Recognizing the basic strands of integration host factor subunit alpha

A surface rich in arginine and lysine poses a particular chemical problem: its charges are flexible and well hydrated, so a partner must repay the water it displaces with well-placed polar groups or a close nonpolar fit. The target here, integration host factor subunit alpha from Bacillota, presents such a surface on a set of strands and their connecting loops. The binder is a helical miniprotein of 92 residues.

Target sequence: MNKADLIEAVAAKAEVSRRDAEAVVESALAIIEESLIAGEIVKLSGFGNFEKKVRAARVGTNPADRSKIEIPERKTVVFKPSKTLKEKLQ

Starting binder sequence: GFPGETPEQRRLRKRYLREIRDIRRDAKRELERAKRRIERRGNDPDAIQAVEDEAYDLYFIIDIATANVEKGNFKAMPNLREEFDFYVRRIQ

All structures and binding effects described here come from computational prediction, not from experiment. Each design is made from the baseline, the best design up to that point, and compared with it. Replacements are always in the binder, and target residues are labelled as such.

1. The design with Q49Y, D57E and E83T comes out far behind in the prediction. On helix 2, Y49 trades a hydrogen bond to target T76 for packing against target R55, T76 and V78. The longer E57 keeps the salt bridge to target R58 but loses the one to R55. On helix 3, T83 gives up contact with target T61, and elsewhere I64 and A65 leave target P63. The new aromatic packing apparently cannot offset these losses.

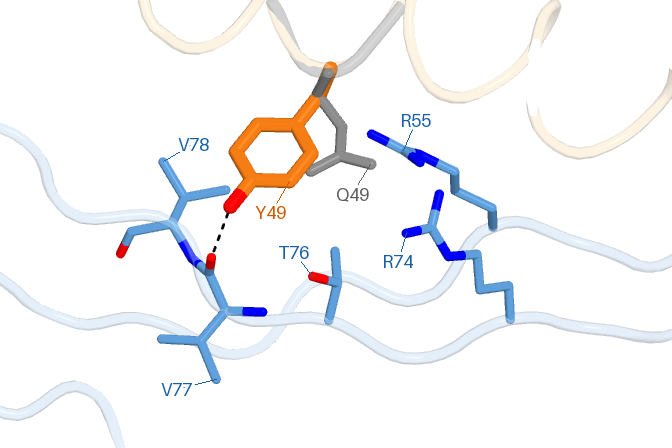
Q49Y near target R55, T76 and V78, with the old side chain gray, the new one orange and target residues blue. Only one of the repeated predictions is pictured each time, with dashes for its possible hydrogen bonds; the description keeps to bonds found in a majority of the models.

2. With I23L and D85P, predicted affinity is higher, and this design becomes the baseline. Neither position, in helices 1 and 3 respectively, touches the target consistently before or after. Q49 gains packing against target T76 and V78, while F60 loses target I69. The contacts do not readily explain the gain, which may be indirect.

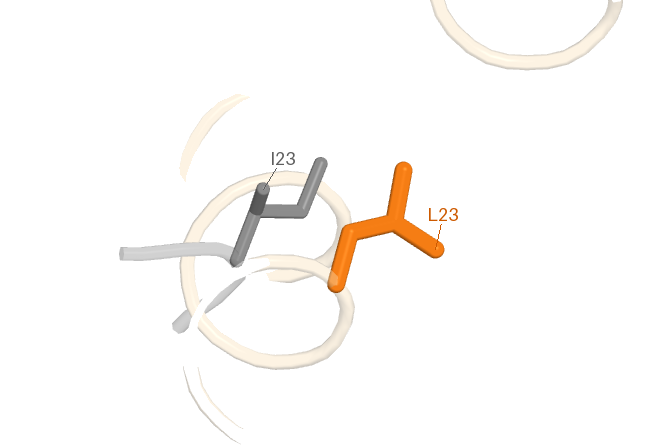
I23L, with no target residue close enough to be drawn.

3. Together, D46W, N68L and Y87S are predicted to impair binding severely. On helix 2, D46 forms salt bridges with target K53 and K80, whereas W46 finds no lasting partner. S87 lacks the tyrosine's hydrogen bond to the backbone of target T61. Although L68 adds target P63 to its contact with A64, the lost polar interactions plausibly weigh more.

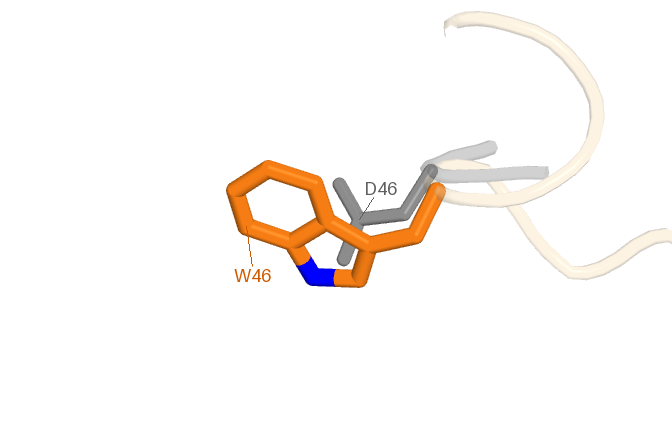
D46W, with the old binder laid onto the new pose and no target residue near enough to be drawn.

4. Q49N alone is predicted to stabilize the complex and is carried forward. The baseline glutamine packs against target T76 and V78. Asparagine, one methylene shorter, keeps the V78 contact and hydrogen-bonds to T76. The shorter amide probably suits the distance from helix 2 to this strand, with less flexibility to surrender on binding.

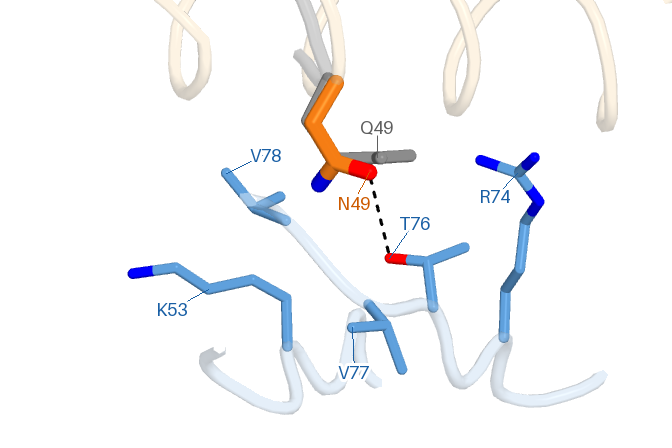
Q49N beside target T76 and V78.

5. Predicted affinity is much lower with N73E, and the baseline stands. From the loop between helices 2 and 3, N73 hydrogen-bonds to the backbone of target A64, which E73 only grazes. I61 and I64 also lose target P63, and N68 loses target A64. Unlike asparagine, a glutamate side chain cannot donate a hydrogen bond, which may be why the grip on this target loop loosens.

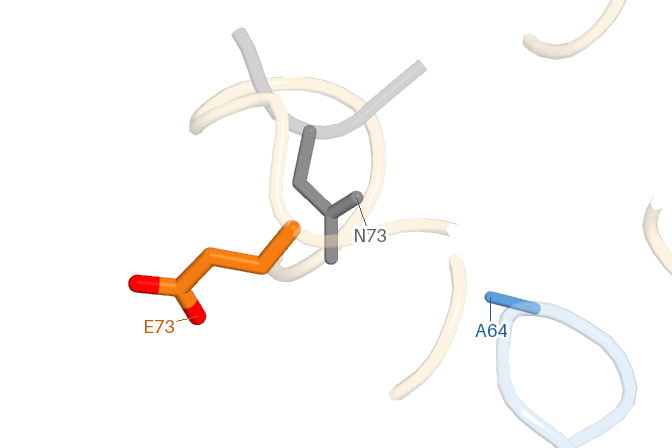
N73E beside target A64.

6. The pair E83Y and R90F, both in helix 3, comes out behind in the prediction. Y83 keeps the glutamate's contact with target T61, adds packing against P63 and hydrogen-bonds to target R66. F90 removes a positive charge near target R58 but makes no lasting contact. Both changes look reasonable, so the contacts leave the decline unexplained.

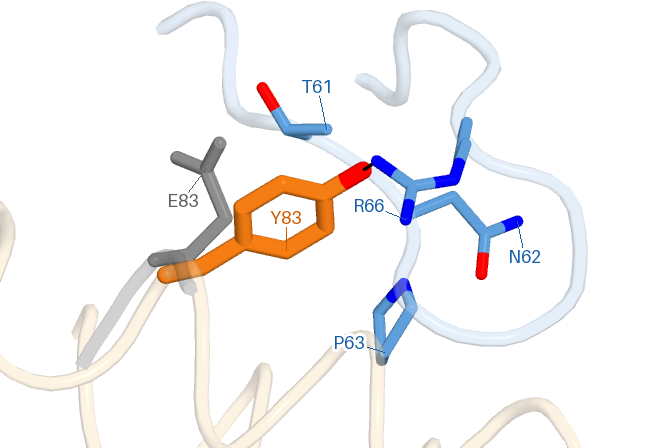
E83Y with target T61, N62, P63 and R66.

7. Combining D57L, F60L and L80F is predicted to destabilize the complex greatly. L57 packs against target R58 and I71 but cannot form the aspartate's salt bridges to target R55 and R58. L60 retains target I71 and loses P72, while position 80 still only brushes target P63. N49 and N73 also lose their hydrogen bonds. A greasy side chain among the arginines is a likely liability, though it is not tested alone.

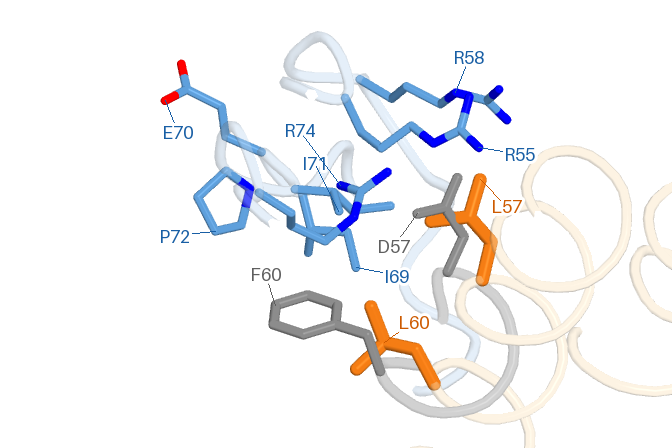
D57L and F60L with target R55, R58, I71 and P72.

8. E83D leaves predicted affinity essentially unchanged, and the baseline keeps glutamate. The shorter acid exchanges packing against target T61 for a salt bridge to target R66. The trade appears even, perhaps because E82 already pairs with that arginine.

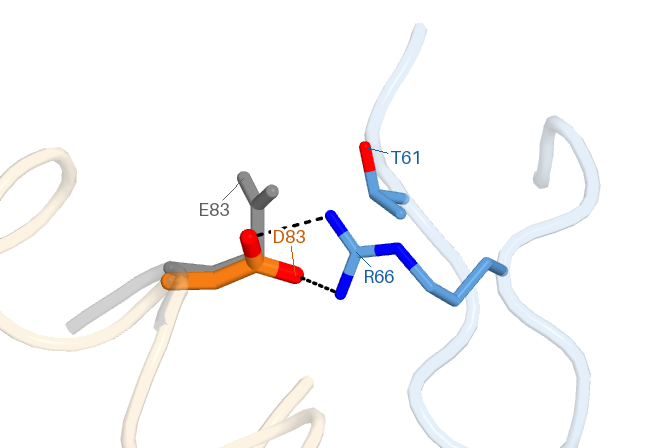
E83D with target T61 and R66.

9. The design carrying A65Y and K75W falls far behind in the prediction. In the baseline, A65 on helix 2 rests against target P63, and K75 on helix 3 lies at the edge of contact with it. The variant has no reliable binding pose, so its contacts cannot be read. Crowding of the target loop by the large rings is one possibility.

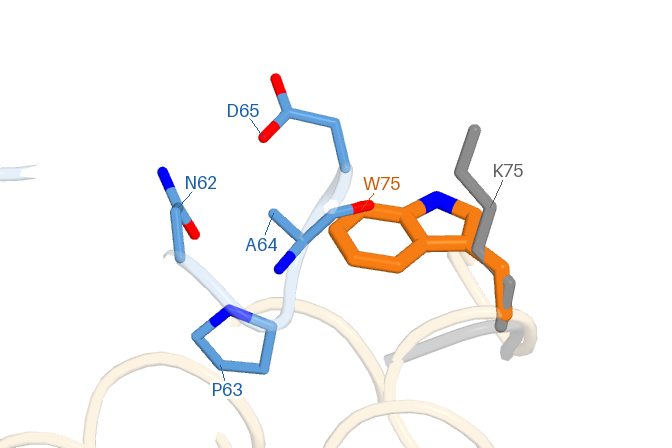
K75W, laid onto the earlier design's pose, near target N62, P63, A64 and D65.

10. For E54D with R90I, predicted affinity is far lower. D54, on helix 2, preserves the salt bridge to target R58. I90 removes the like charge near that arginine but has no steady partner, and N49 loses its hydrogen bond to target T76. These modest changes do not fully account for so large a drop.

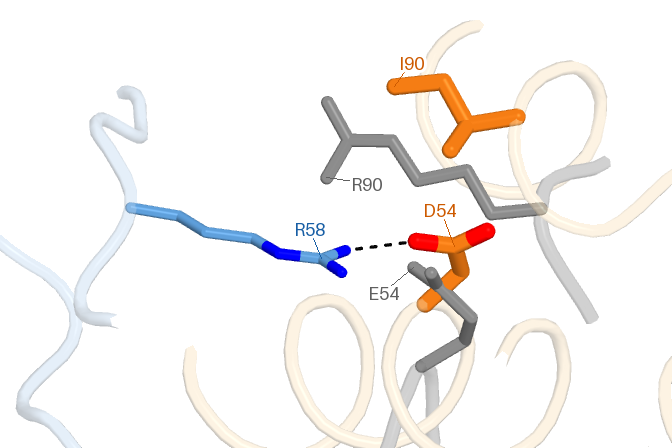
E54D and R90I with target R58.

11. P45E, L80K and R90A are jointly predicted to impair binding sharply, and no dependable pose emerges. In the baseline, P45 packs against target K80, the binder's L80 skims target P63, and R90 lies near target R58. Putting charges in place of nonpolar residues may disturb the interface or the binder's fold, but the cause is unresolved.

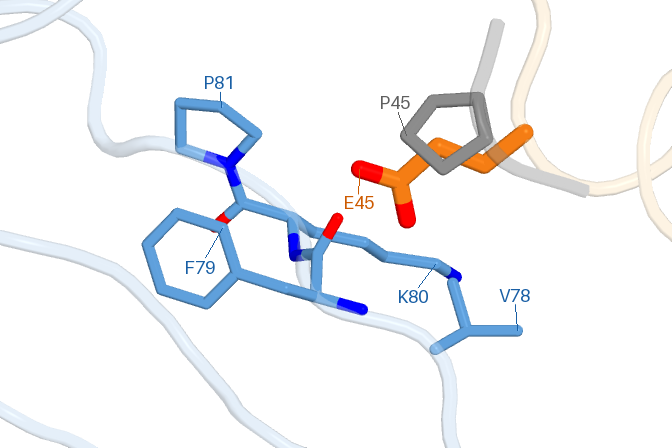
P45E, laid onto the earlier design's pose, near target V78, F79, K80 and P81.

12. D46E with D57V is predicted to destabilize the complex substantially. E46 still pairs with target K80 but no longer with K53. V57 packs against target R58 and I71 without the aspartate's salt bridges, and the hydrogen bond from N49 to target T76 disappears. Together with designs 1 and 7, this suggests that position 57 needs both the charge and the short reach of aspartate.

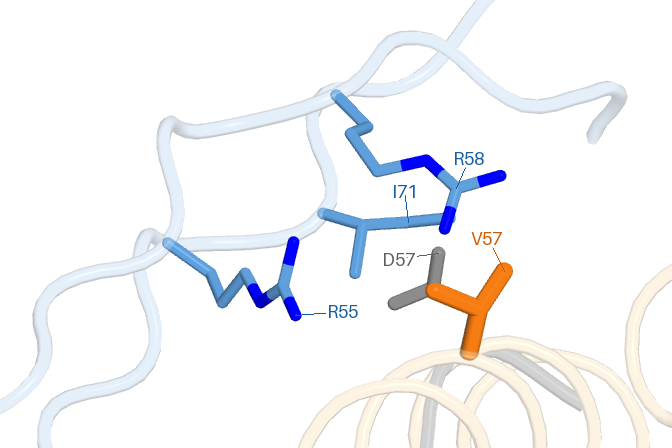
D57V with target R55, R58 and I71.

13. With N49T, K75R and E82L, the design comes out behind in the prediction. T49 keeps the packing against target V78 but not the hydrogen bond to T76. L82, on helix 3, gives up the salt bridge to target R66, and R75 stays as marginal to target P63 as the lysine was. Either lost polar interaction could explain the decline.

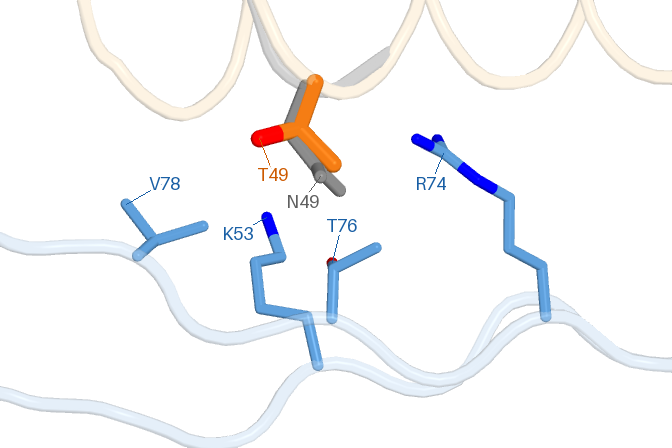
N49T beside target T76 and V78.

14. D53G, Y56Q and R81K together are predicted to improve binding, giving a new baseline. On helix 2, G53 gives up packing against target R55 and a salt bridge to target R74. Q56 packs against R74 as the tyrosine did, and position 81 remains away from the target. Neighbouring acids take over: E54 gains target R55 and D57 gains target R74, while R90 now packs against target R58. The smaller side chains may let the arginines settle into better pairings, although no replacement can be credited individually.

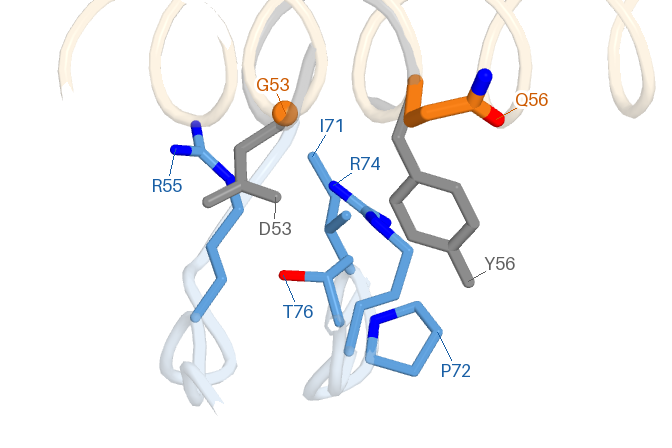
Y56Q and D53G with target R55, I71, P72 and R74.

15. Predicted affinity is much lower for A65Y, A76K and E82P. Y65 still packs against target P63 and K76 only grazes target A64, but P82 loses the salt bridge to target R66. N73 and N79 lose their hydrogen bonds to the target loop's backbone, and I64 leaves target P63. Added bulk, or a proline distorting helix 3, may unseat the loop.

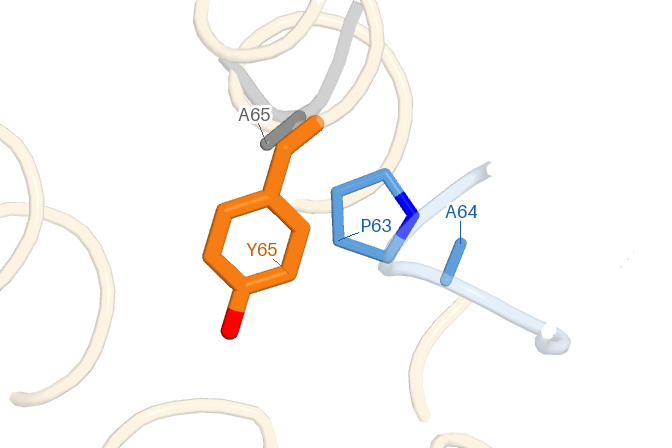
A65Y beside target P63 and A64.

16. The combination of P45K, D46Y and A76L comes out far behind in the prediction, without a trustworthy pose. In the baseline, P45 packs against target K80, D46 pairs with target K53 and K80, and A76 lightly touches target P63 and A64. Removing an acid and adding a base opposite the target's lysines is probably electrostatically unfavorable.

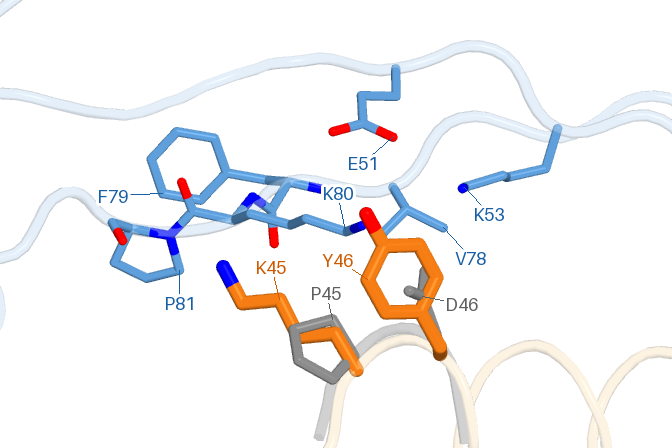
P45K and D46Y, laid onto the earlier design's pose, near target K53, V78 and K80.

The best design overall is design 14, which carries I23L, Q49N, D53G, Y56Q, R81K and D85P. It comes out far ahead of the starting binder in the prediction, and its interface is modelled with confidence.

Final binder sequence: GFPGETPEQRRLRKRYLREIRDLRRDAKRELERAKRRIERRGNDPDAINAVEGEAQDLYFIIDIATANVEKGNFKAMPNLKEEFPFYVRRIQ

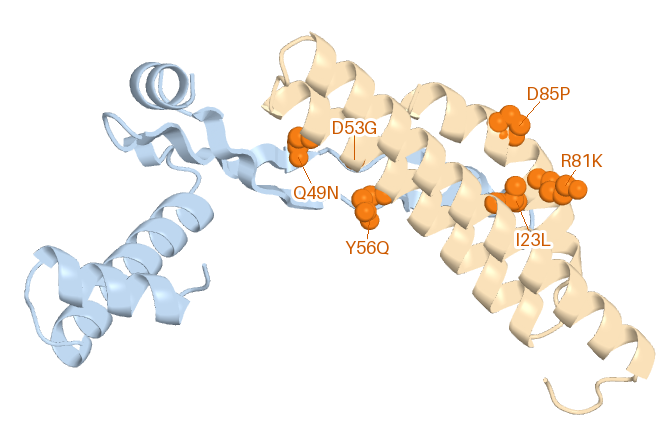
The final complex, with the target pale blue, the binder pale orange and side chains that differ from the start as orange spheres.

For this target, the predictions favor well-placed acids along helix 2: D46 facing target K53 and K80, E54 facing target R55 and R58, and D57 amid target R55, R58 and R74. On helix 3, E82 pairs with target R66, and either acid serves at 83. Not every acid is needed, since glycine at 53 is accepted alongside glutamine at 56.

They also favor short amides for hydrogen bonding, with N49 at target T76 and N73 and N79 at the backbone of target A64 and P63. The evidence is most direct for 49 and 73, each changed alone. Nonpolar contact comes from P45 against target K80, F60 and Y87 against target I71, and I61, I64 and A65 around target P63.

The predictions argue against a charge in place of N73 and, less directly because several replacements came together, against replacing D46 or D57, adding bulk at 65 or 76, or substituting P45. Even R90, despite the like charges nearby, seems best retained, as every design that replaces it has lower predicted affinity.